The target is the type II toxin-antitoxin system HicB family antitoxin from Streptococcus.

Target sequence: MIKNYPAIFHNEANGRYWVEFPDFAGGTQGDNLEEARRNAKEFLSGVLETYYIEKMPLPDPSNLDTLCTCDGHVEFVEV

Starting nanobody, numbered sequentially along the chain: EVQLVESGGGVVQPGGSLRLSCAASGFNFRILQMSWVRQAPGKGPEWVSSITPLGTQTMYADSVKGRFTISRDNSKNTLYLQMNSLRPEDTALYYCAKDFTPRKPFKRSSQGTLVTVSS

This is the structural model for those sequences.
Amino acid sequence: MIKNYPAIFHNEANGRYWVEFPDFAGGTQGDNLEEARRNAKEFLSGVLETYYIEKMPLPDPSNLDTLCTCDGHVEFVEV
Amino acid sequence: EVQLVESGGGVVQPGGSLRLSCAASGFNFRILQMSWVRQAPGKGPEWVSSITPLGTQTMYADSVKGRFTISRDNSKNTLYLQMNSLRPEDTALYYCAKDFTPRKPFKRSSQGTLVTVSS
């Protein structure tokens, strides 16, 4: 089963983005939204590979209703 | 128990270089994004750099981009920060962190290593 994970895209004052993945410990950044989207997909792909290598079960994706997105917007990332 | 032990700090002149290390134990280092955070005297914590579990992505604050290089060695459970072209404003206590979120308060769990840049 393919799972999509929510990512919160925070727009910083200098036009750069920080991308937070609530279901994983980490995130990524981009100099603009398009780069942030590419890096988010690459980040997720790498983290899922790490879980596979360590034989760890994947977390269930967070529900949008439970996420704090006060200063960002949510996109679902698929790999 | 989780332990993070920083080393490699010291006193250096502007333009100099230092290499910081962070030895990690008590958790699965290989699956976690790791970060460097610094705190200058009288100021709040400032995110410096992060690196993904496999090291395929590195991220830097604008103030250090091009001068600092983060790396990790998962076989040694060790995180590194190579700091080049140091400036007086880089003076701070440097910490490694496993629970990084740049938009939320940093919770320090280690003593850090002091970097002083002065002529």

All structures and binding outcomes here are computer predictions, not measurements.

## Step 1

Problem: How do the binder mutations Pro53→Leu and Met59→Ser compare with the starting design, our parent sequence?

Solution: They come out far behind in the prediction and are dropped. Pro53 rests against Thr50 on a target helix, while Met59 covers the target's strand residues Trp18, Thr28 and Gln29. The variant cannot be placed reliably; losing proline's rigidity or methionine's reach could be responsible.

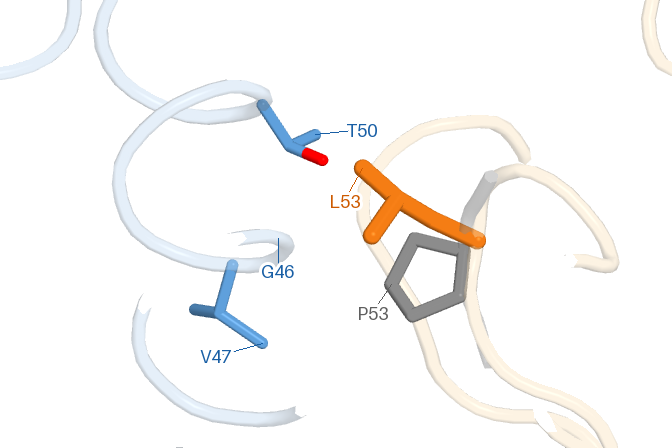
Pro53→Leu overlaid on the parent pose, with the old side chain gray, the new one orange, and target Gly46, Val47 and Thr50 blue. Only one of the repeated predictions is pictured each time, with dashes for its possible hydrogen bonds; the text counts only contacts that most of the models share.

## Step 2

Problem: What happens with Thr52→Val and Gln57→Tyr?

Solution: This variant is expected to be a weaker binder, so the parent sequence stays. Thr52 touches target Phe43, and Gln57 hydrogen-bonds to the target's Thr28, Glu42 and Asn39 backbone. The new contacts are uncertain, but a rigid tyrosine ring may fit poorly where flexible glutamine lies.

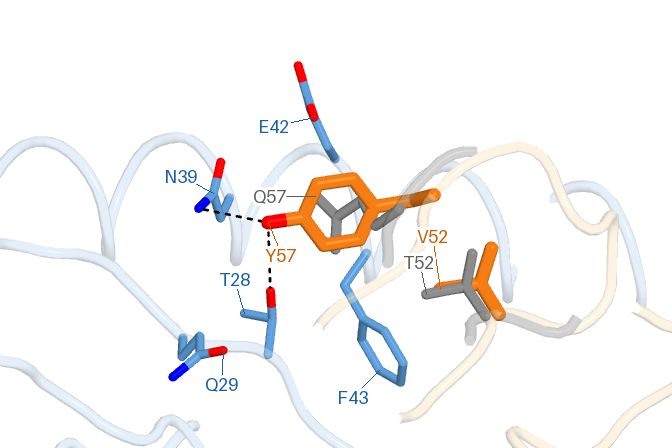
Gln57→Tyr and Thr52→Val beside target Thr28, Asn39, Glu42 and Phe43.

## Step 3

Problem: What about shortening two side chains, with Ile31→Val and Gln57→Ser?

Solution: The pair falls behind in the prediction and is set aside. Ile31 nestles against target Thr50, Glu54 and Met56, while Gln57 lies along target Glu42 and Phe43. Shorter replacements may not reach these surfaces, though no dependable structure confirms this.

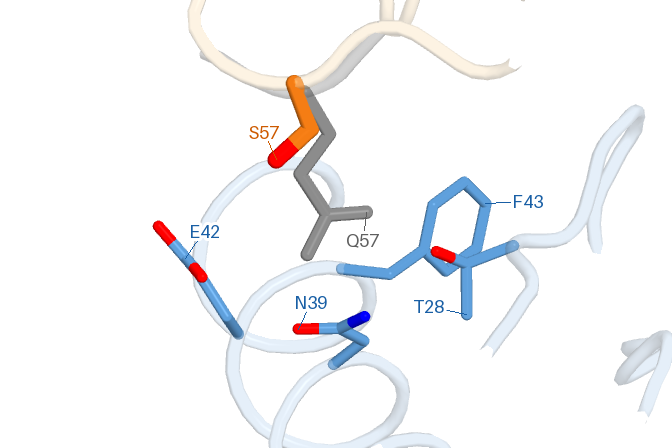
Gln57→Ser overlaid on the parent pose, near target Thr28, Asn39, Glu42 and Phe43.

## Step 4

Problem: How does the binder respond to Ile31→Tyr and Pro102→Met?

Solution: Much weaker binding is predicted, and neither mutation is kept. Tyrosine might crowd the site around target Thr50 and Glu54, while methionine replaces a proline that leans on target Trp18. With the variant's position unresolved, either could be at fault.

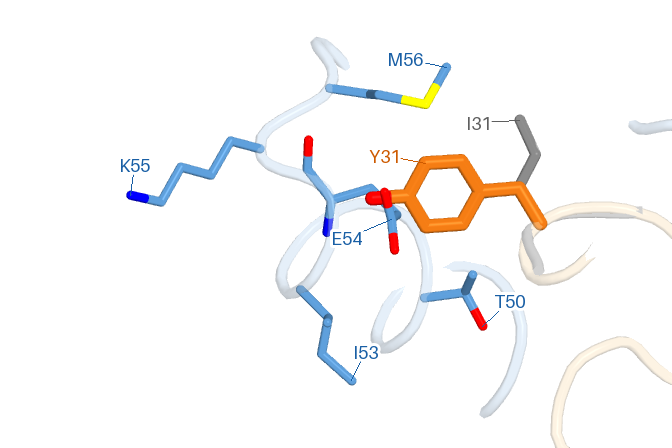
Ile31→Tyr overlaid on the parent pose, near target Thr50, Glu54 and Met56.

## Step 5

Problem: Where do Gln57→Met and Pro102→Tyr leave the design?

Solution: It comes out ahead in the prediction and becomes the parent sequence. Met57 gives up glutamine's hydrogen bonds but fits against target Asn39, Glu42 and Phe43, suggesting that a long, flexible chain is enough here.

Where proline meets only target Trp18, Tyr102 also spreads over the target's His10, Glu12 and Glu20, and its backbone hydrogen-bonds to that Glu20. Elsewhere, binder Ile31 and Phe100 gain contacts while Met59 and Arg103 lose some. Broader aromatic coverage may help, but the two mutations cannot be credited separately.

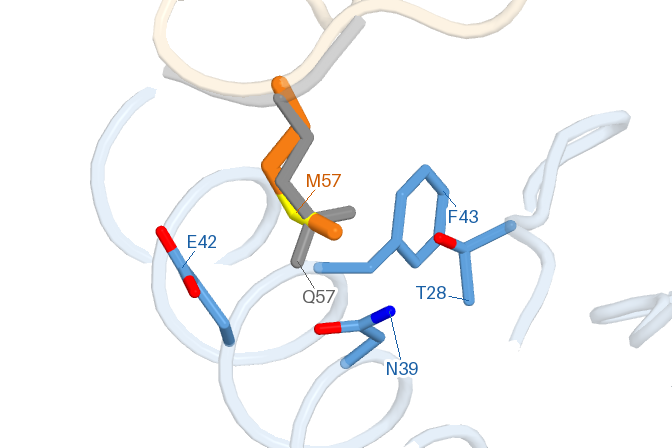
Gln57→Met among target Thr28, Asn39, Glu42 and Phe43.

## Step 6

Problem: What follows from Ile31→Phe and Lys98→Asn?

Solution: The result is expected to be a far weaker binder and is discarded. Ile31 now sits among target Thr50, Tyr51, Glu54 and Met56, whereas Lys98 only grazes target Ala25. No reliable complex emerges, but as in step 4, a ring at binder position 31 may be too bulky.

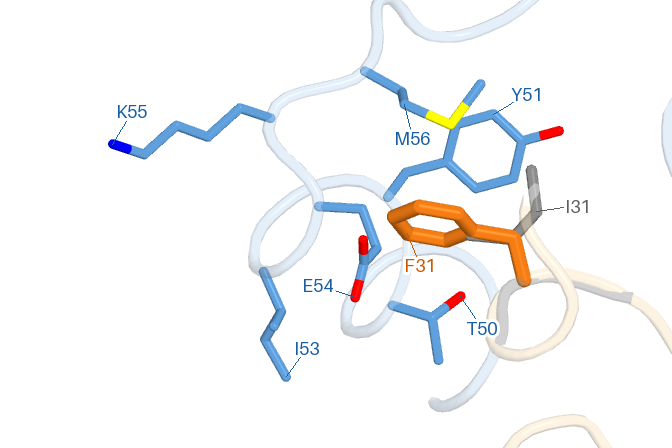
Ile31→Phe overlaid on the parent pose, near target Thr50, Tyr51, Glu54 and Met56.

## Step 7

Problem: Do Asp99→Arg and Phe100→Asn help or hurt?

Solution: Together they give a predicted stronger binder, and both are carried forward. Arg99 settles against target Ala25, which aspartate only brushes. Asn100 keeps phenylalanine's contact with target Gly26 but releases target Trp18 and Gly27.

Binder Arg103 now lies on that tryptophan and forms a salt bridge with target Glu12, which also accepts a hydrogen bond from binder Tyr102. A few contacts fade elsewhere, but the rearranged, more positive loop may better suit this acidic surface.

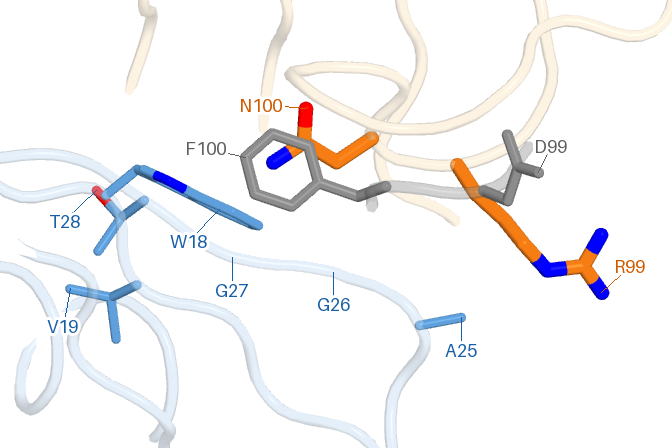
Phe100→Asn and Asp99→Arg near target Trp18, Ala25, Gly26 and Gly27.

## Step 8

Problem: What is the effect of Pro53→Gln with Arg103→Tyr?

Solution: The prediction puts the variant behind the parent sequence, which stands. Gln53 retains proline's contacts with target Val47 and Thr50. Tyr103 touches target His10 and Trp18 but cannot replace arginine's salt bridge to target Glu12. That loss may outweigh the extra packing gained elsewhere.

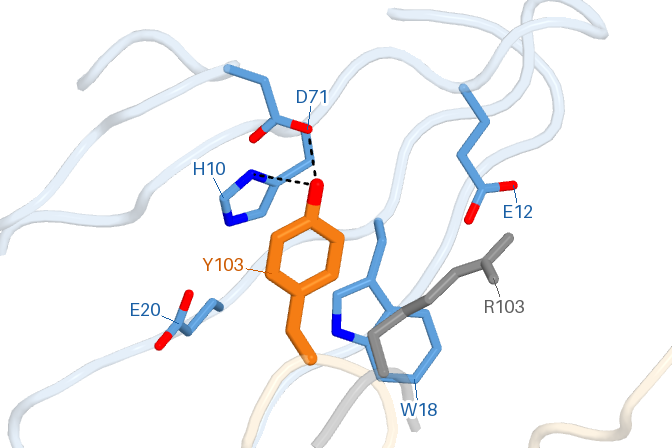
Arg103→Tyr beside target His10, Glu12 and Trp18.

## Step 9

Problem: How do Leu32→Gln and Thr56→Asn fare?

Solution: Binding is expected to weaken, so both are left out. Neither residue at binder position 32 holds a steady contact, and Asn56 merely skims target Glu42, as threonine does, plus target Gly46. Binder Arg99 loses its contact with target Ala25, but the mutated residues' own contacts do not explain the result.

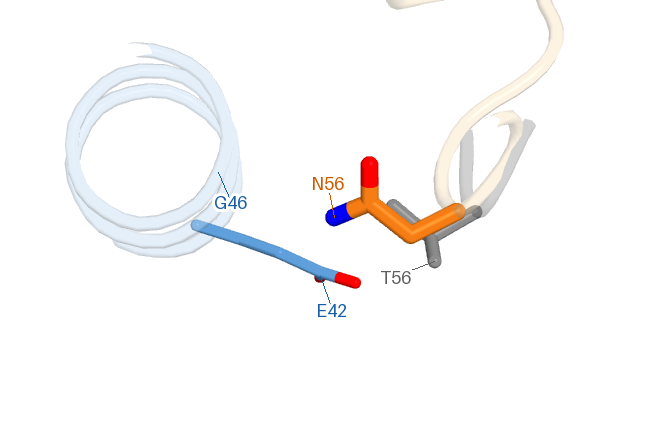
Thr56→Asn near target Glu42 and Gly46.

## Step 10

Problem: What comes of combining Met57→Leu, Met59→Tyr, Tyr102→Leu and Arg103→Val?

Solution: The combination lands far behind in the prediction and is rejected. Its geometry is uncertain, but leucine and valine cannot reproduce the polar bonds from binder Tyr102 and Arg103 to target Glu12. Replacing both methionines may also disturb the fit around target Phe43 and Thr28.

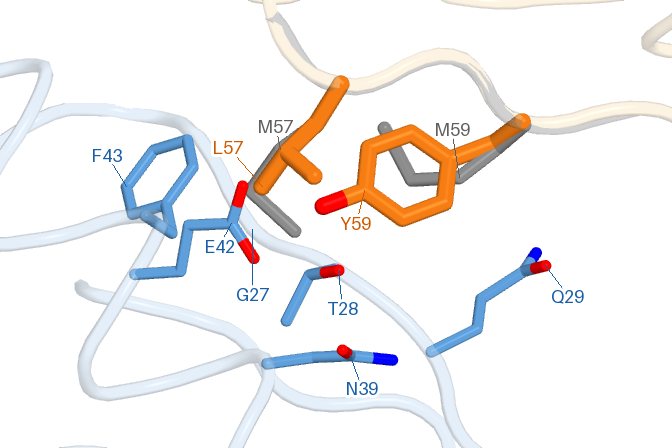
Met57→Leu and Met59→Tyr overlaid on the parent pose, near target Thr28, Gln29, Glu42 and Phe43.

## Step 11

Problem: What would you expect from Arg30→His, Arg99→Leu, Asn100→Asp and Tyr102→Asn?

Solution: A much weaker binder is predicted, leaving the parent sequence unchanged. The original residues touch target Glu54, Ala25, Gly26, Glu12 and Trp18, while their replacements have no trustworthy placement. Removing two arginines and adding aspartate plausibly works against a site rich in glutamates.

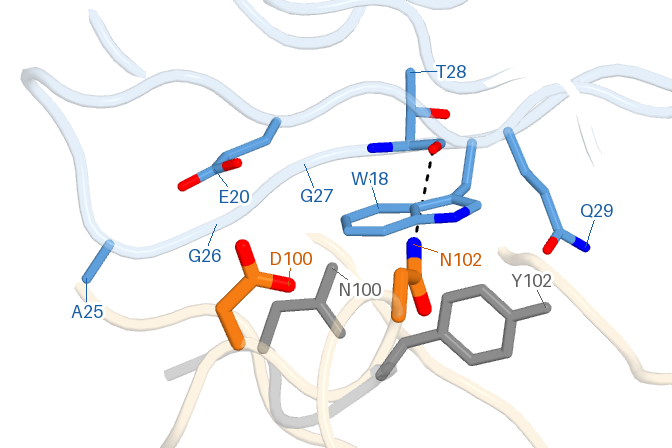
Tyr102→Asn and Asn100→Asp near target Trp18, Glu20, Ala25 and Gly26.

## Step 12

Problem: How does a variant with Thr52→Asp, Arg99→Asp, Asn100→Phe and Arg103→Gly compare?

Solution: It trails far behind in the prediction and is not kept. Asp52 still meets target Phe43, but Asp99 and Gly103 lose the arginines' contacts with target Ala25, Glu12 and Trp18. Phe100 leaves target Gly26 and only brushes the tryptophan. Lost loop contacts and added negative charge may both contribute.

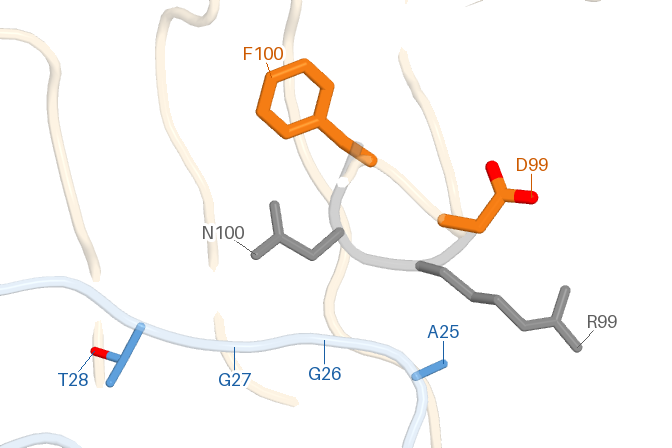
Asn100→Phe and Arg99→Asp beside target Ala25, Gly26, Gly27 and Thr28.

## Step 13

Problem: Which way do Leu54→His, Asn100→Asp, Tyr102→Val and Arg103→Phe move the design?

Solution: Predicted binding is far weaker, and the parent sequence remains. His54 trades leucine's contact with target Glu49 for target Thr50 and Ile53, adding a hydrogen bond to target Glu54. However, Asp100 scarcely reaches target Gly26, and Val102 and Phe103 stay on target Trp18 without bonding to target Glu12. Nonpolar contact alone seems insufficient on these strands.

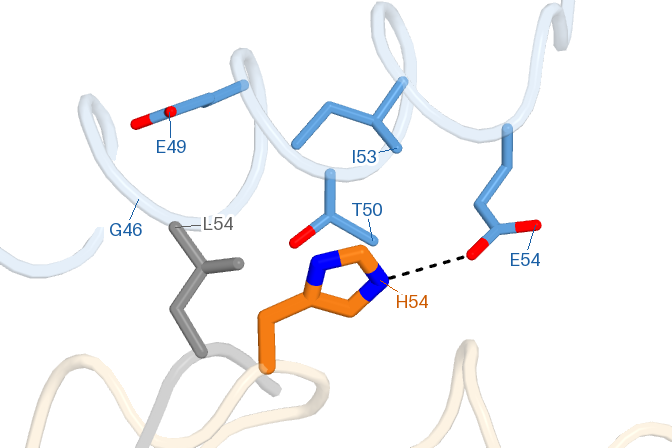
Leu54→His near target Glu49, Thr50, Ile53 and Glu54.

## Step 14

Problem: What do Met59→Tyr and Arg99→Leu do as a pair?

Solution: They come out far behind in the prediction and are dropped. Met59 lies across target Thr28 and Gln29, and Arg99 against target Ala25. The variant's contacts cannot be read with confidence, but the stiff ring or the lost positive charge could be costly.

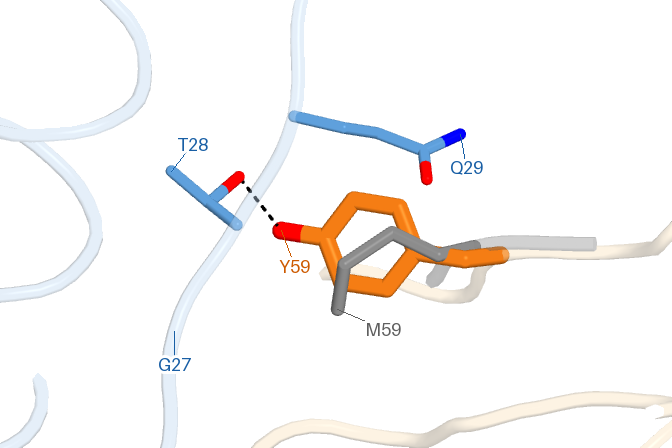
Met59→Tyr beside target Gly27, Thr28 and Gln29.

## Step 15

Problem: What results from Asn28→His, Thr52→Val, Thr56→Asn and Thr101→Met?

Solution: This variant is expected to be a stronger binder and becomes the parent sequence. His28 hydrogen-bonds to target Glu54 and rests on target Met56, both of which asparagine hardly reaches. Val52 stays on target Phe43, Asn56 still skims target Glu42, and binder position 101 remains without a lasting contact.

Binder Ile31 also regains target Tyr51, and binder Asn100 forms a backbone-to-backbone hydrogen bond with target Ala25. Histidine offers a plausible explanation, though it is never tested alone. The mutations at 52 and 56 also appear in steps 2 and 9, so a losing pair need not rule out its members.

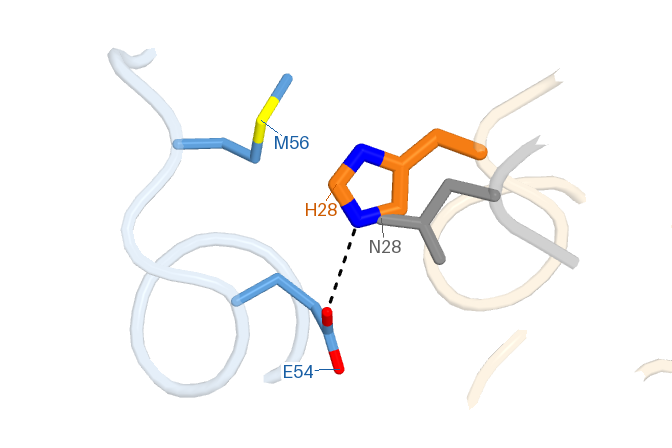
Asn28→His beside target Glu54 and Met56.

## Step 16

Problem: How does the design take Ile31→Gly, Leu54→Ile, Met59→Leu and Asn100→Arg?

Solution: It falls far behind in the prediction, so none is retained. Glycine removes the side chain lying among target Thr50, Tyr51, Glu54 and Met56. The other mutations alter residues touching target Glu49, Thr28 and Gly26, respectively. Lost packing is a reasonable guess, but the bound arrangement is unclear.

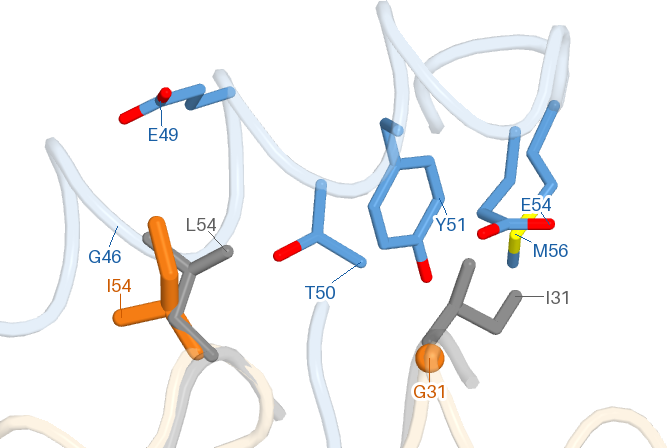
Leu54→Ile and Ile31→Gly overlaid on the parent pose, near target Glu49, Thr50, Tyr51 and Glu54.

## Step 17

Problem: What happens with Asn56→Val, Met57→Ser, Asn100→Phe and Tyr102→Arg?

Solution: The variant is expected to bind much more weakly, and the parent sequence holds. No convincing complex is found. Serine probably cannot span target Asn39, Glu42 and Phe43 as Met57 does, and arginine may not match Tyr102's fit against target Glu12 and Trp18.

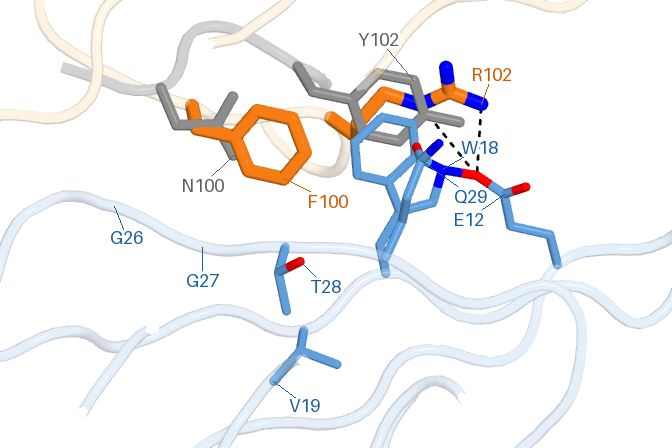
Asn100→Phe and Tyr102→Arg near target Glu12, Trp18 and Gly26.

## What the predictions favor

The best design comes from step 15 and also carries the mutations of steps 5 and 7. It is far ahead of the start in the prediction, with a confidently modelled interface.

Final sequence: EVQLVESGGGVVQPGGSLRLSCAASGFHFRILQMSWVRQAPGKGPEWVSSIVPLGNMTMYADSVKGRFTISRDNSKNTLYLQMNSLRPEDTALYYCAKRNMYRKPFKRSSQGTLVTVSS

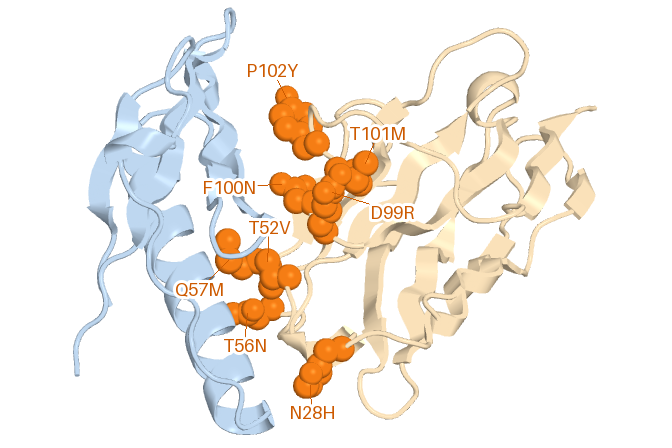
The final complex, with the target pale blue, the binder pale orange, and side chains that differ from the start as orange spheres.

Because mutations are tested in groups, preferences at single positions are inferences. Along the target's helix, the predictions favor moderately sized nonpolar binder residues: Ile31, Val52, Pro53, Leu54 and flexible Met57. Binder His28 and Arg30 give target Glu54 a hydrogen bond and a salt bridge.

On the strands, they favor binder Met59 across target Thr28 and Gln29, with binder Arg99 and Asn100 against target Ala25 and Gly26. The binder's Tyr102 and Arg103 each combine packing on target Trp18 with a polar bond to target Glu12, while its Asp62 and Lys104 form salt bridges with target Arg16 and Glu20, respectively.

In the binder, the predictions argue against enlarging or shrinking Ile31, putting serine or tyrosine at 57, replacing Met59, adding acidic residues at 99 or 100, and giving up the polar bonds made by 102 and 103.